Interviewer: The target is a Bacterial toxin 43 domain-containing protein from unclassified Duganella.

Its sequence: MAEKASGWPVTGGSGPAAGIIGITDTTSVRALCRYYPPGNGVEFVYVPSARQFVTGRPSICSFNGSPHQQLAHSINAVHSYVLGGMLQRGPHGEFLTNEQSGHYGQNWTNFYRHFLPKWLAEMTGLAVRHQSWEAK

The starting nanobody, numbered sequentially: QVKLEESGGGLVQAGGSLRLSCAASGRTFSIDITGWFRQTPGKERELVAAIVRRSGYIHYADSVKGRFTISRDNAKSTVYLQMNSLKPEDTAVYYCAAVLYGIPQDYWGPGTQVTVSS

A model of the two together, with the target as the first chain:
Amino acid sequence: MAEKASGWPVTGGSGPAAGIIGITDTTSVRALCRYYPPGNGVEFVYVPSARQFVTGRPSICSFNGSPHQQLAHSINAVHSYVLGGMLQRGPHGEFLTNEQSGHYGQNWTNFYRHFLPKWLAEMTGLAVRHQSWEAK
Amino acid sequence: QVKLEESGGGLVQAGGSLRLSCAASGRTFSIDITGWFRQTPGKERELVAAIVRRSGYIHYADSVKGRFTISRDNAKSTVYLQMNSLKPEDTAVYYCAAVLYGIPQDYWGPGTQVTVSS
């Protein structure tokens, strides 16, 4: 358990660091574990090629795009294969993830619907429930 | 493109062992993650184990931890699932699946039946 949650506490990337919380190869999961998104949640992106998960709202962002694109830009991934959704906390402290992203929501596959929540749970030590969208 | 083919399924007594193989062909260098899923009739597919090619990170479902081991042989482009201490609850069709770097598509094998008798 402890070694699975032993990521580094560094947030951000090449963009503004303030307001961004994440998991990367070099960052701590600690800030994410303490994070309670306001309201109906806050955007997240996951970048499979980098295994980076970031959420929050950049304090300063010059990139003209959706909130999900601004997050991807903050880690130099706006043109990468990116999964996007909304992050909330549930009544038992679990993470709730979904696929609500206009720009990146279509990129989800059945593999990642199962893999990402399990990976996130192992990295954080917290339960994760994922809600996929059914296309009509 | 990647083609996946499972082998090694069959009938086994409870407490026994089986080793499943997932042979990949095609653009195998582009594989990011290979996983084993299982499905019983009327239920959703369950992720059993996964291995990330570059980092070696491994995930197991709680229900199989300590009993199943995923491994790979990169020279043969093959991923294995060693299943020990099998229980009747492990009875399912087992599917190998992979995702490639940068491609929003899954690749799935046809599946192999594992049946554990009590």
């Amino acid at each position: 358990m402890a070694e699975k949650a032993s990521g580094w506490p560094v947030t951000g990337g090449s963009g503004p660091a303030a307001g961004i919380i994440g998991i990367t190869d070099t960052t701590s999961v600690r800030a994410l574990c303490r994070y309670y998104p306001p309201g109906n949640g806050v955007e997240f992106v996951y970048v499979p090629s980098a295994r980076q998960f970031v959420t929050g709202r950049p304090s300063i962002c010059s990139f003209n795009g959706s909130p999900h694109q601004q997050l991807a830009h903050s880690i130099n991934a706006v043109h990468s294969y990116v999964l996007g959704g909304m992050l909330q906390r549930g009544p038992h402290g679990e993470f709730l993830t979904n696929e609500q992203s206009g720009h990146y929501g279509q990129n989800w596959t059945n593999f990642y619907r199962h893999f990402l929540p399990k990976w996130l749970a192992e990295m954080t030590g917290l339960a994760v429930r994922h809600q996929s969208w059914e296309a009509k | 493109q990647v083609k996946l083919e499972e082998s090694g399924g069959g009938l086994v007594q409870a407490g026994g062992s089986l080793r499943l193989s997932c042979a990949a062909s095609g653009r195998t260098f582009s594989i990011d993650i290979t996983g084993w899923f299982r499905q019983t009739p009327g239920k959703e597919r369950e992720l059993v184990a996964a291995i990330v090619r570059r980092s070696g990170y491994i995930h197991y479902a709680d229900s199989v931890k300590g009993r199943f081991t995923i491994s790979r042989d990169n020279a043969k482009s093959t991923v294995y699932l060693q299943m020990n201490s099998l229980k009747p609850e492990d009875t399912a069709v087992y599917y190998c699946a992979a995702v490639l770097y940068g491609i929003p598509q899954d690749y799935w094998g046809p599946g192999t039946q594992v049946t554990v008798s009590s």

Designer: All the structures and binding effects here come from computation, not measurement.

Interviewer: So if I introduce Gly35→Phe/Tyr57→His into the binder, does binding go down?

Designer: Yes, predicted binding drops sharply. Gly35 in CDR1 grazes target Phe111, while Tyr57 in CDR2 rests against target Phe115 and Trp119 and hydrogen-bonds to Glu122. The variant cannot be placed reliably. Crowding at 35 or lost contacts at 57 could be responsible.

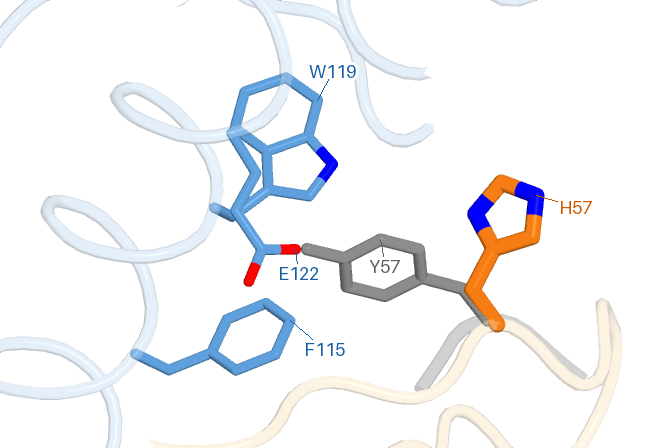
Tyr57→His overlaid on the earlier pose, with the old side chain gray, the new one orange, and target Phe115, Trp119 and Glu122 blue. In every panel, a dashed line is a polar contact in that particular model; the description keeps to bonds found in a majority of the models.

Interviewer: True or false: Tyr101→Arg would boost the binder's affinity for the target.

Designer: True, predicted affinity goes up, and this becomes the working design. The CDR3 tyrosine has no steady contact, and arginine only brushes target Tyr81. Elsewhere, binder Ala50, Tyr57 and Asp106 gain packing against target Phe111, Arg51 and Asn110, respectively, while binder Asp32 loses its salt bridge to Arg51. The benefit may be indirect.

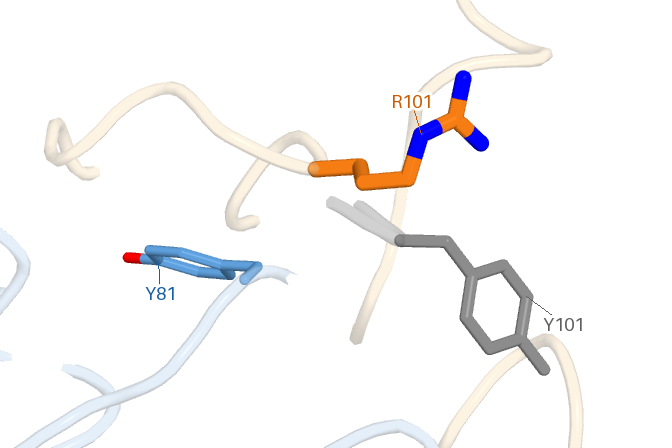
Tyr101→Arg beside target Tyr81.

Interviewer: Does Gly102→Leu retain, exceed or fall short of the working design's binding?

Designer: It falls far short in the prediction. Either residue at this CDR3 position only skims target Tyr81, but binder Asp106 loses its packing against target Asn110 and Phe111. Leucine may shift how the loop sits.

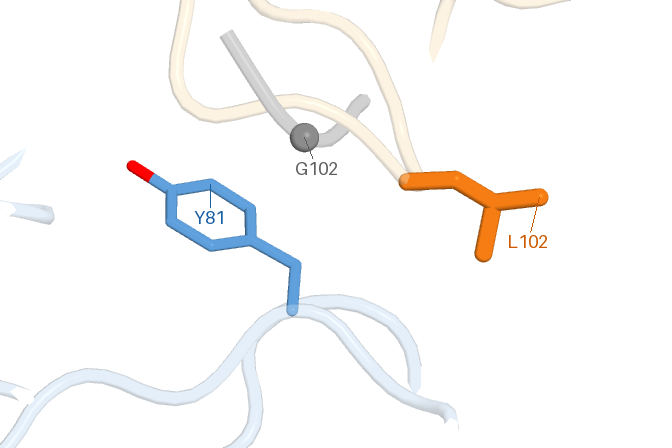
Gly102→Leu beside target Tyr81.

Interviewer: If I introduce Tyr57→Phe, does binding go down?

Designer: Yes, modelled binding drops steeply, and no dependable pose emerges. Tyr57 lies against target Arg51, Phe115, Trp119 and Met123 and hydrogen-bonds to Glu122. Phenylalanine keeps the ring but lacks the hydroxyl, which suggests that this hydrogen bond is an important anchor.

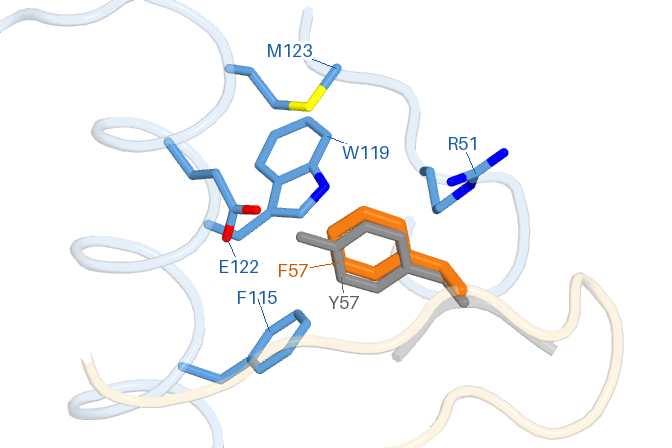
Tyr57→Phe among target Arg51, Phe115, Trp119, Glu122 and Met123.

Interviewer: True or false: Gln105→Lys would boost affinity.

Designer: True, computed affinity rises, and Lys105 joins the working design. This CDR3 position has only slight contact with target Thr109, before and after. The mutation adds a positive charge, but the contacts don't explain the gain.

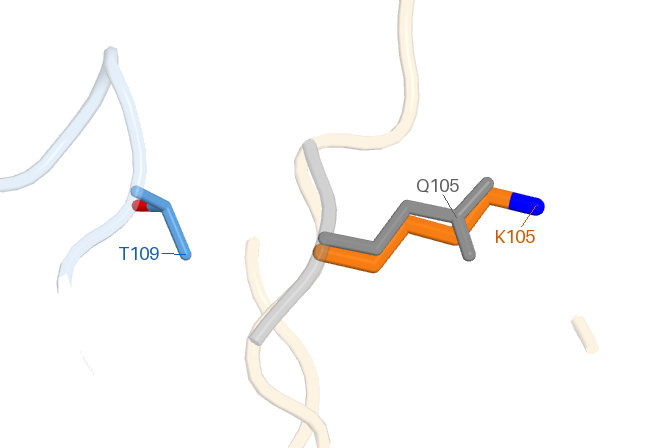
Gln105→Lys beside target Thr109.

Interviewer: Determine whether Thr34→Phe retains, exceeds or falls short of the working design's binding.

Designer: It is predicted to fall far short. Both side chains at this CDR1 position hardly reach target Phe111. Binder Pro104 gains contact with target Tyr81, but binder Ala50, Val99 and Asp106 lose packing against Phe111, Tyr81 and Asn110, respectively. The bulky ring may disturb the nanobody's binding face.

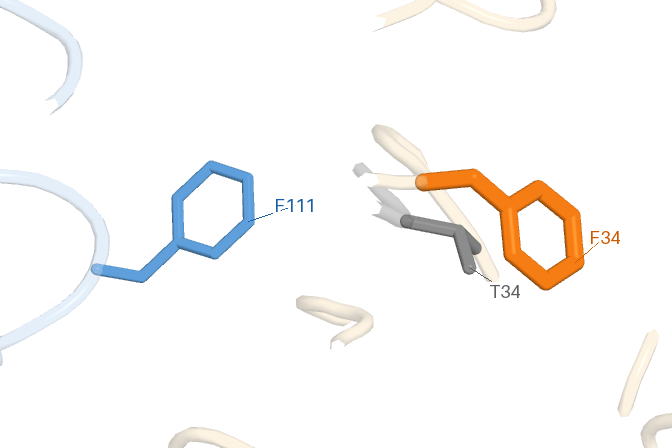
Thr34→Phe beside target Phe111.

Interviewer: So if I introduce Asp32→Ala, does binding go down?

Designer: Yes, predicted binding drops. In the working design, Asp32 of CDR1 lightly touches target Ser49, Tyr81 and Tyr112. Alanine keeps only the touch on Tyr112, and binder Val99 stops packing against Tyr81. These small losses may add up.

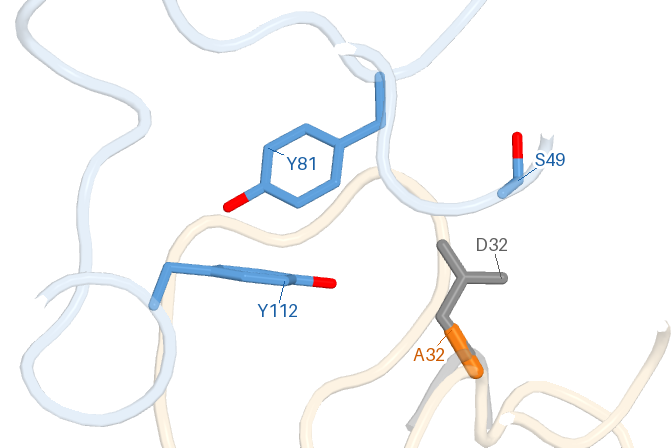
Asp32→Ala near target Ser49, Tyr81 and Tyr112.

Interviewer: True or false: Asp32→Ala/Ser55→Asp would boost affinity.

Designer: True, modelled affinity goes up, and both mutations enter the working design. Ser55 in CDR2 simply rests against target Arg51, whereas the negatively charged aspartate forms a salt bridge with it. Ala32 again just grazes target Tyr112, and packing against target Tyr81 passes from binder Val99 to Pro104. Since Ala32 alone is unfavorable, the gain points to Asp55 and its charge pairing.

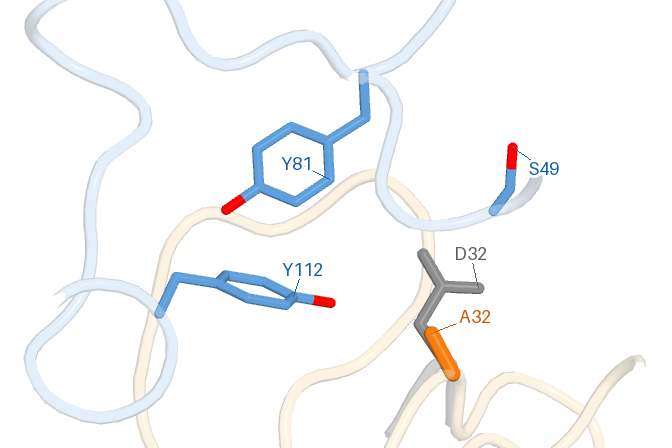
Asp32→Ala in the double variant, near target Ser49, Tyr81 and Tyr112.

Interviewer: Does Gly102→Tyr retain, exceed or fall short of the working design's binding?

Designer: It retains it in the prediction, and the working design keeps glycine. Tyrosine, like glycine, merely brushes target Tyr81. Size alone therefore seems not to explain the leucine result, although that variant has a different background.

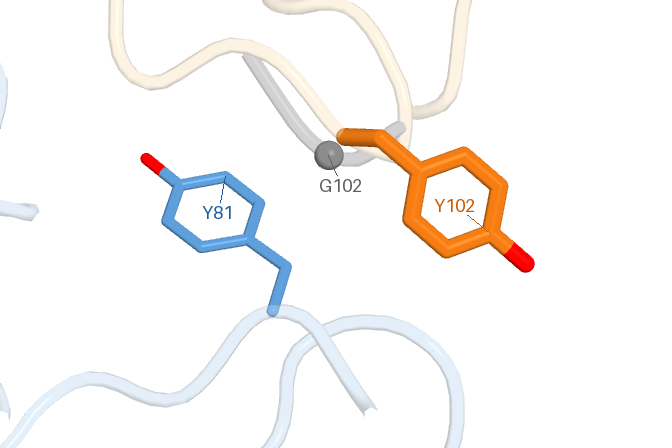
Gly102→Tyr beside target Tyr81.

Interviewer: If I introduce Asp106→Asn, does binding go down?

Designer: Yes, computed binding drops sharply, with no trustworthy pose. Asp106 in CDR3 hydrogen-bonds to target Thr109 and to the backbone of Asn110 and Phe111, where a helix begins. A carboxylate suits the exposed backbone NH groups at such a spot. Asparagine removes the charge and swaps an acceptor for a donor, probably breaking that arrangement.

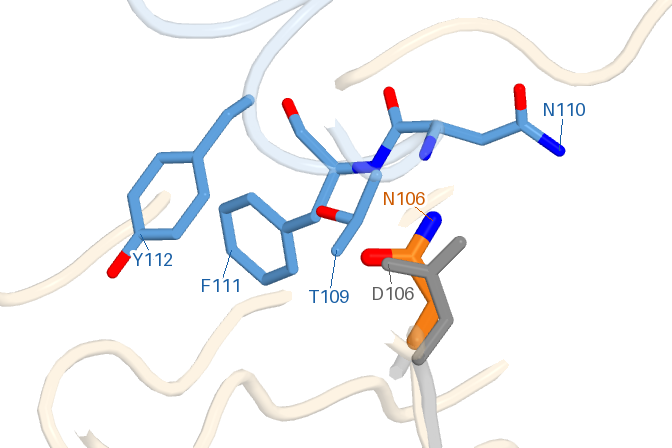
Asp106→Asn overlaid on the earlier pose, with target Thr109, Asn110, Phe111 and Tyr112.

Interviewer: True or false: Val99→Trp/Arg101→Tyr would boost affinity.

Designer: False; predicted affinity goes far down, and the binder's placement becomes uncertain. Val99 in CDR3 nestles against target Phe111 and Tyr112, while Arg101 has no steady partner. Tryptophan may be too large for valine's space, but reverting position 101 could contribute too.

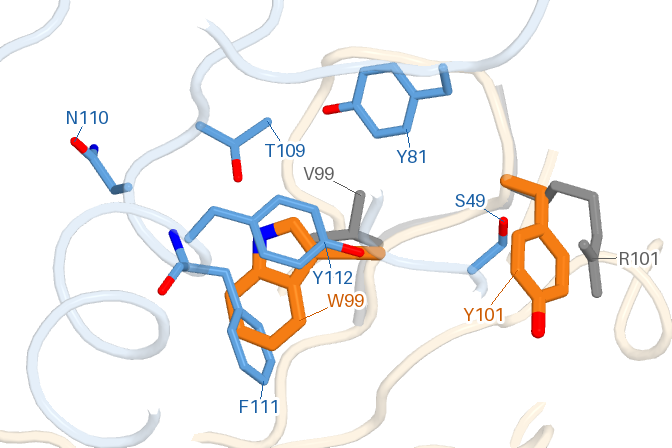
Val99→Trp/Arg101→Tyr overlaid on the earlier pose, with target residues including Tyr81, Phe111 and Tyr112.

Interviewer: Determine whether the Lys105→Gln reversion retains, exceeds or falls short of the working design's binding.

Designer: It is expected to retain it, and Lys105 stays. Either residue only skims target Thr109. Lysine's earlier advantage doesn't show here, so it may depend on the surrounding sequence.

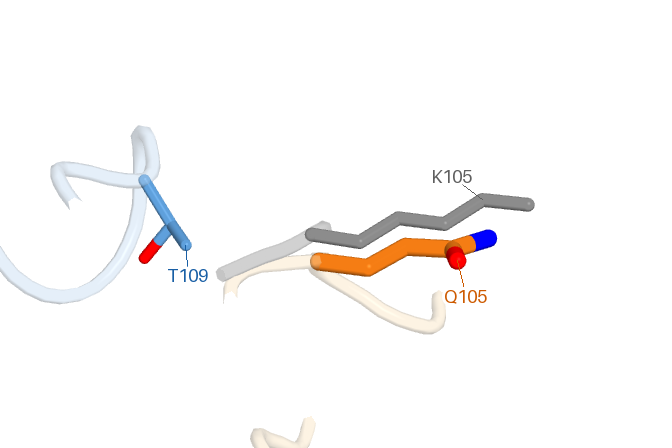
Lys105→Gln beside target Thr109.

Interviewer: So if I introduce Arg101→Tyr/Lys105→Gln, does binding go down?

Designer: Yes, modelled binding drops. Tyr101 gains packing against target Ser49, and Gln105 still grazes Thr109. Target Phe111 loses packing with binder Ala50 and gains it with Asp106. Because Gln105 alone changes little, the comparison implicates position 101, even though tyrosine makes more direct contact than arginine.

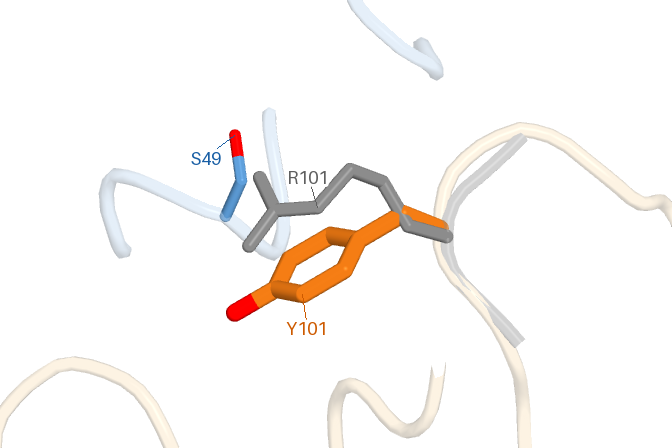
Arg101→Tyr beside target Ser49.

Interviewer: True or false: Val52→Ile/Ala97→Leu would boost affinity.

Designer: False; computed affinity falls a long way. Position 52 in CDR2 trades target Phe115 for Arg51, while position 97 in CDR3 stays against Phe111. Binder Ile33 and Ala50 also lose Phe115, and Tyr57 loses target Met123, although binder Leu47 picks up Phe111 and His59 picks up Phe115. The extra bulk seems to rearrange a close fit, but neither mutation can be singled out.

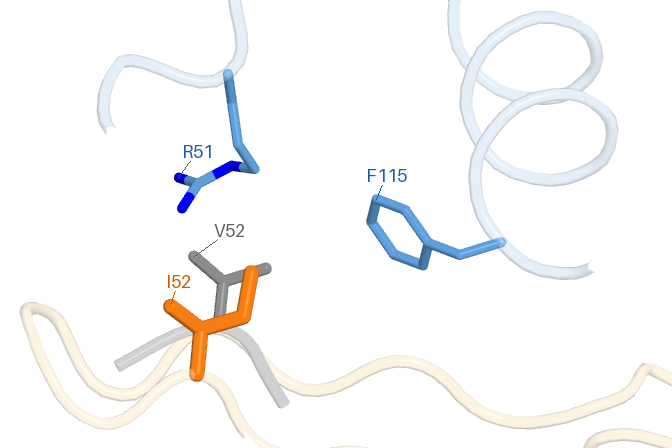
Val52→Ile with target Arg51 and Phe115.

Interviewer: Does Arg54→Glu retain, exceed or fall short of the working design's binding?

Designer: It retains about the same predicted binding, so Arg54 stays. This CDR2 arginine hydrogen-bonds to the backbone of target Ser49. Glutamate only brushes that residue, while binder Val99 gains contact with target Thr109. Tolerance of a charge reversal suggests that the bond is dispensable or its loss is offset.

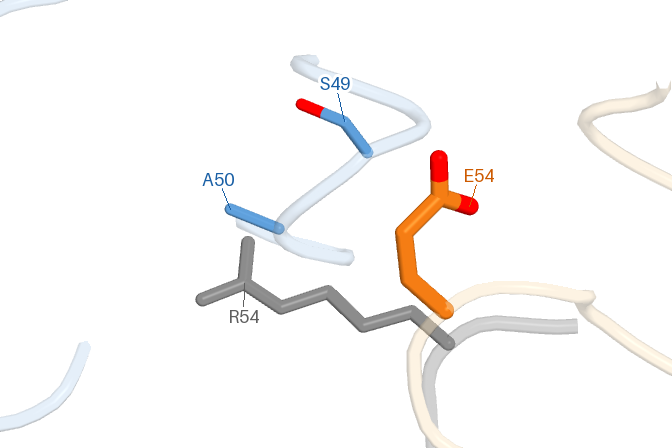
Arg54→Glu near target Ser49 and Ala50.

Interviewer: If I introduce Pro104→Lys, does binding go down?

Designer: Yes, it is predicted to drop. Pro104 in CDR3 sits against target Tyr81 and Asn107. Lysine keeps Asn107 and adds packing and a backbone hydrogen bond with target Gln106, but gives up Tyr81. Other contacts shuffle, with binder Ala50 losing target Phe111. Proline's rigid ring may support the loop in a way the new bond cannot replace.

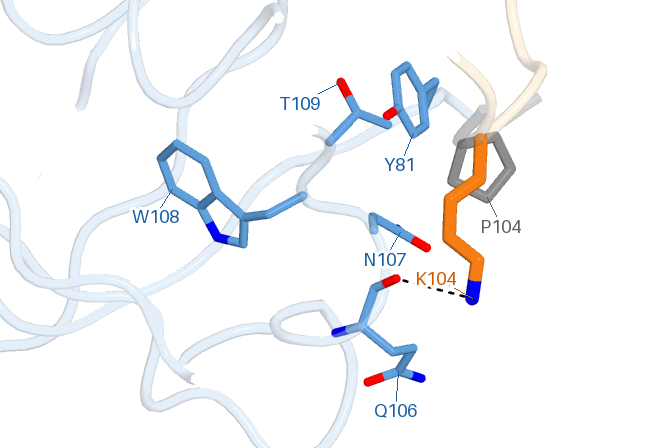
Pro104→Lys with target residues including Tyr81, Gln106 and Asn107.

Interviewer: True or false: Ala50→Lys/Ile103→Leu would boost the binder's affinity.

Designer: False; modelled affinity drops heavily, and no reliable pose is found. Binder Ala50 in CDR2 tucks against target Phe111 and Phe115, whereas Ile103 in CDR3 scarcely meets Tyr81. A long, charged lysine against those rings is a plausible cause, though the two mutations aren't separated.

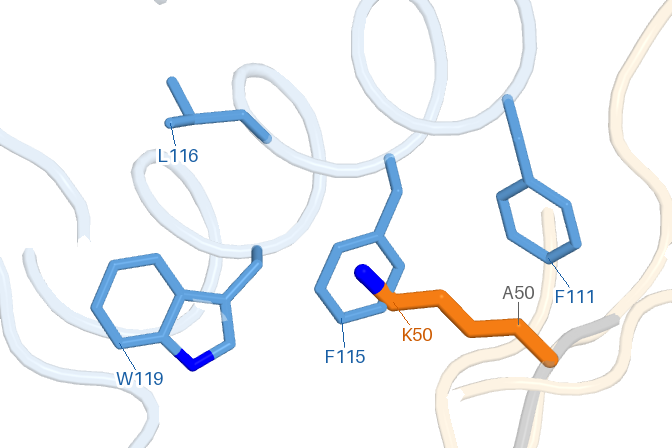
Ala50→Lys overlaid on the earlier pose, with target Phe111, Phe115, Leu116 and Trp119.

Interviewer: Which design comes out best overall?

Designer: The one carrying Asp32→Ala/Ser55→Asp/Tyr101→Arg/Gln105→Lys. It is predicted to bind far better than the start, with a confidently modelled interface.

Its sequence: QVKLEESGGGLVQAGGSLRLSCAASGRTFSIAITGWFRQTPGKERELVAAIVRRDGYIHYADSVKGRFTISRDNAKSTVYLQMNSLKPEDTAVYYCAAVLRGIPKDYWGPGTQVTVSS

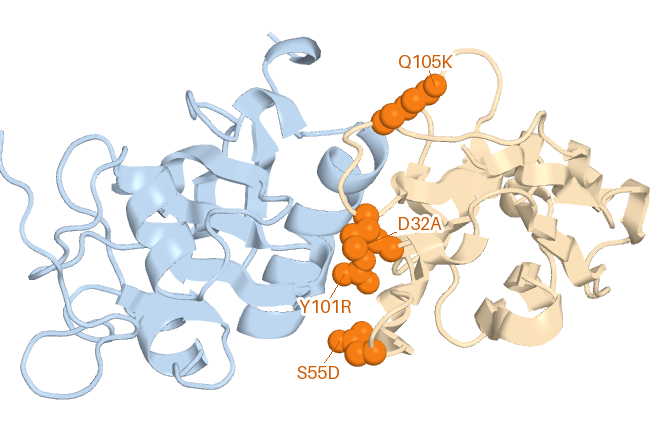
The final complex, with the target pale blue, the binder pale orange and the side chains that differ from the start as orange spheres.

Interviewer: What does this target want from a binder?

Designer: The predictions favor a close-fitting hydrophobic surface over the target's helical Phe111, Tyr112, His114 and Phe115. Binder Ile33, Phe37, Leu47, Ala50, Val52, Ala97 and Val99 supply it. Around that patch they favor precise polar partners: tyrosine at 57 for target Glu122, aspartate at 106 for Thr109 and the adjoining backbone, and aspartate at 55 for Arg51. In CDR3, proline at 104 and arginine at 101 are preferred, the latter without a clear contact to explain it. Positions 54 and 105 look more forgiving, and 102 tolerates tyrosine although leucine fares badly.

The predictions argue against removing the Tyr57 hydroxyl or the Asp106 charge, however conservative the swap looks. They also disfavor a bulky ring at 34, and variants that add bulk or charge at 35, 50, 52, 97 or 99, though the evidence for those positions comes only from paired mutations.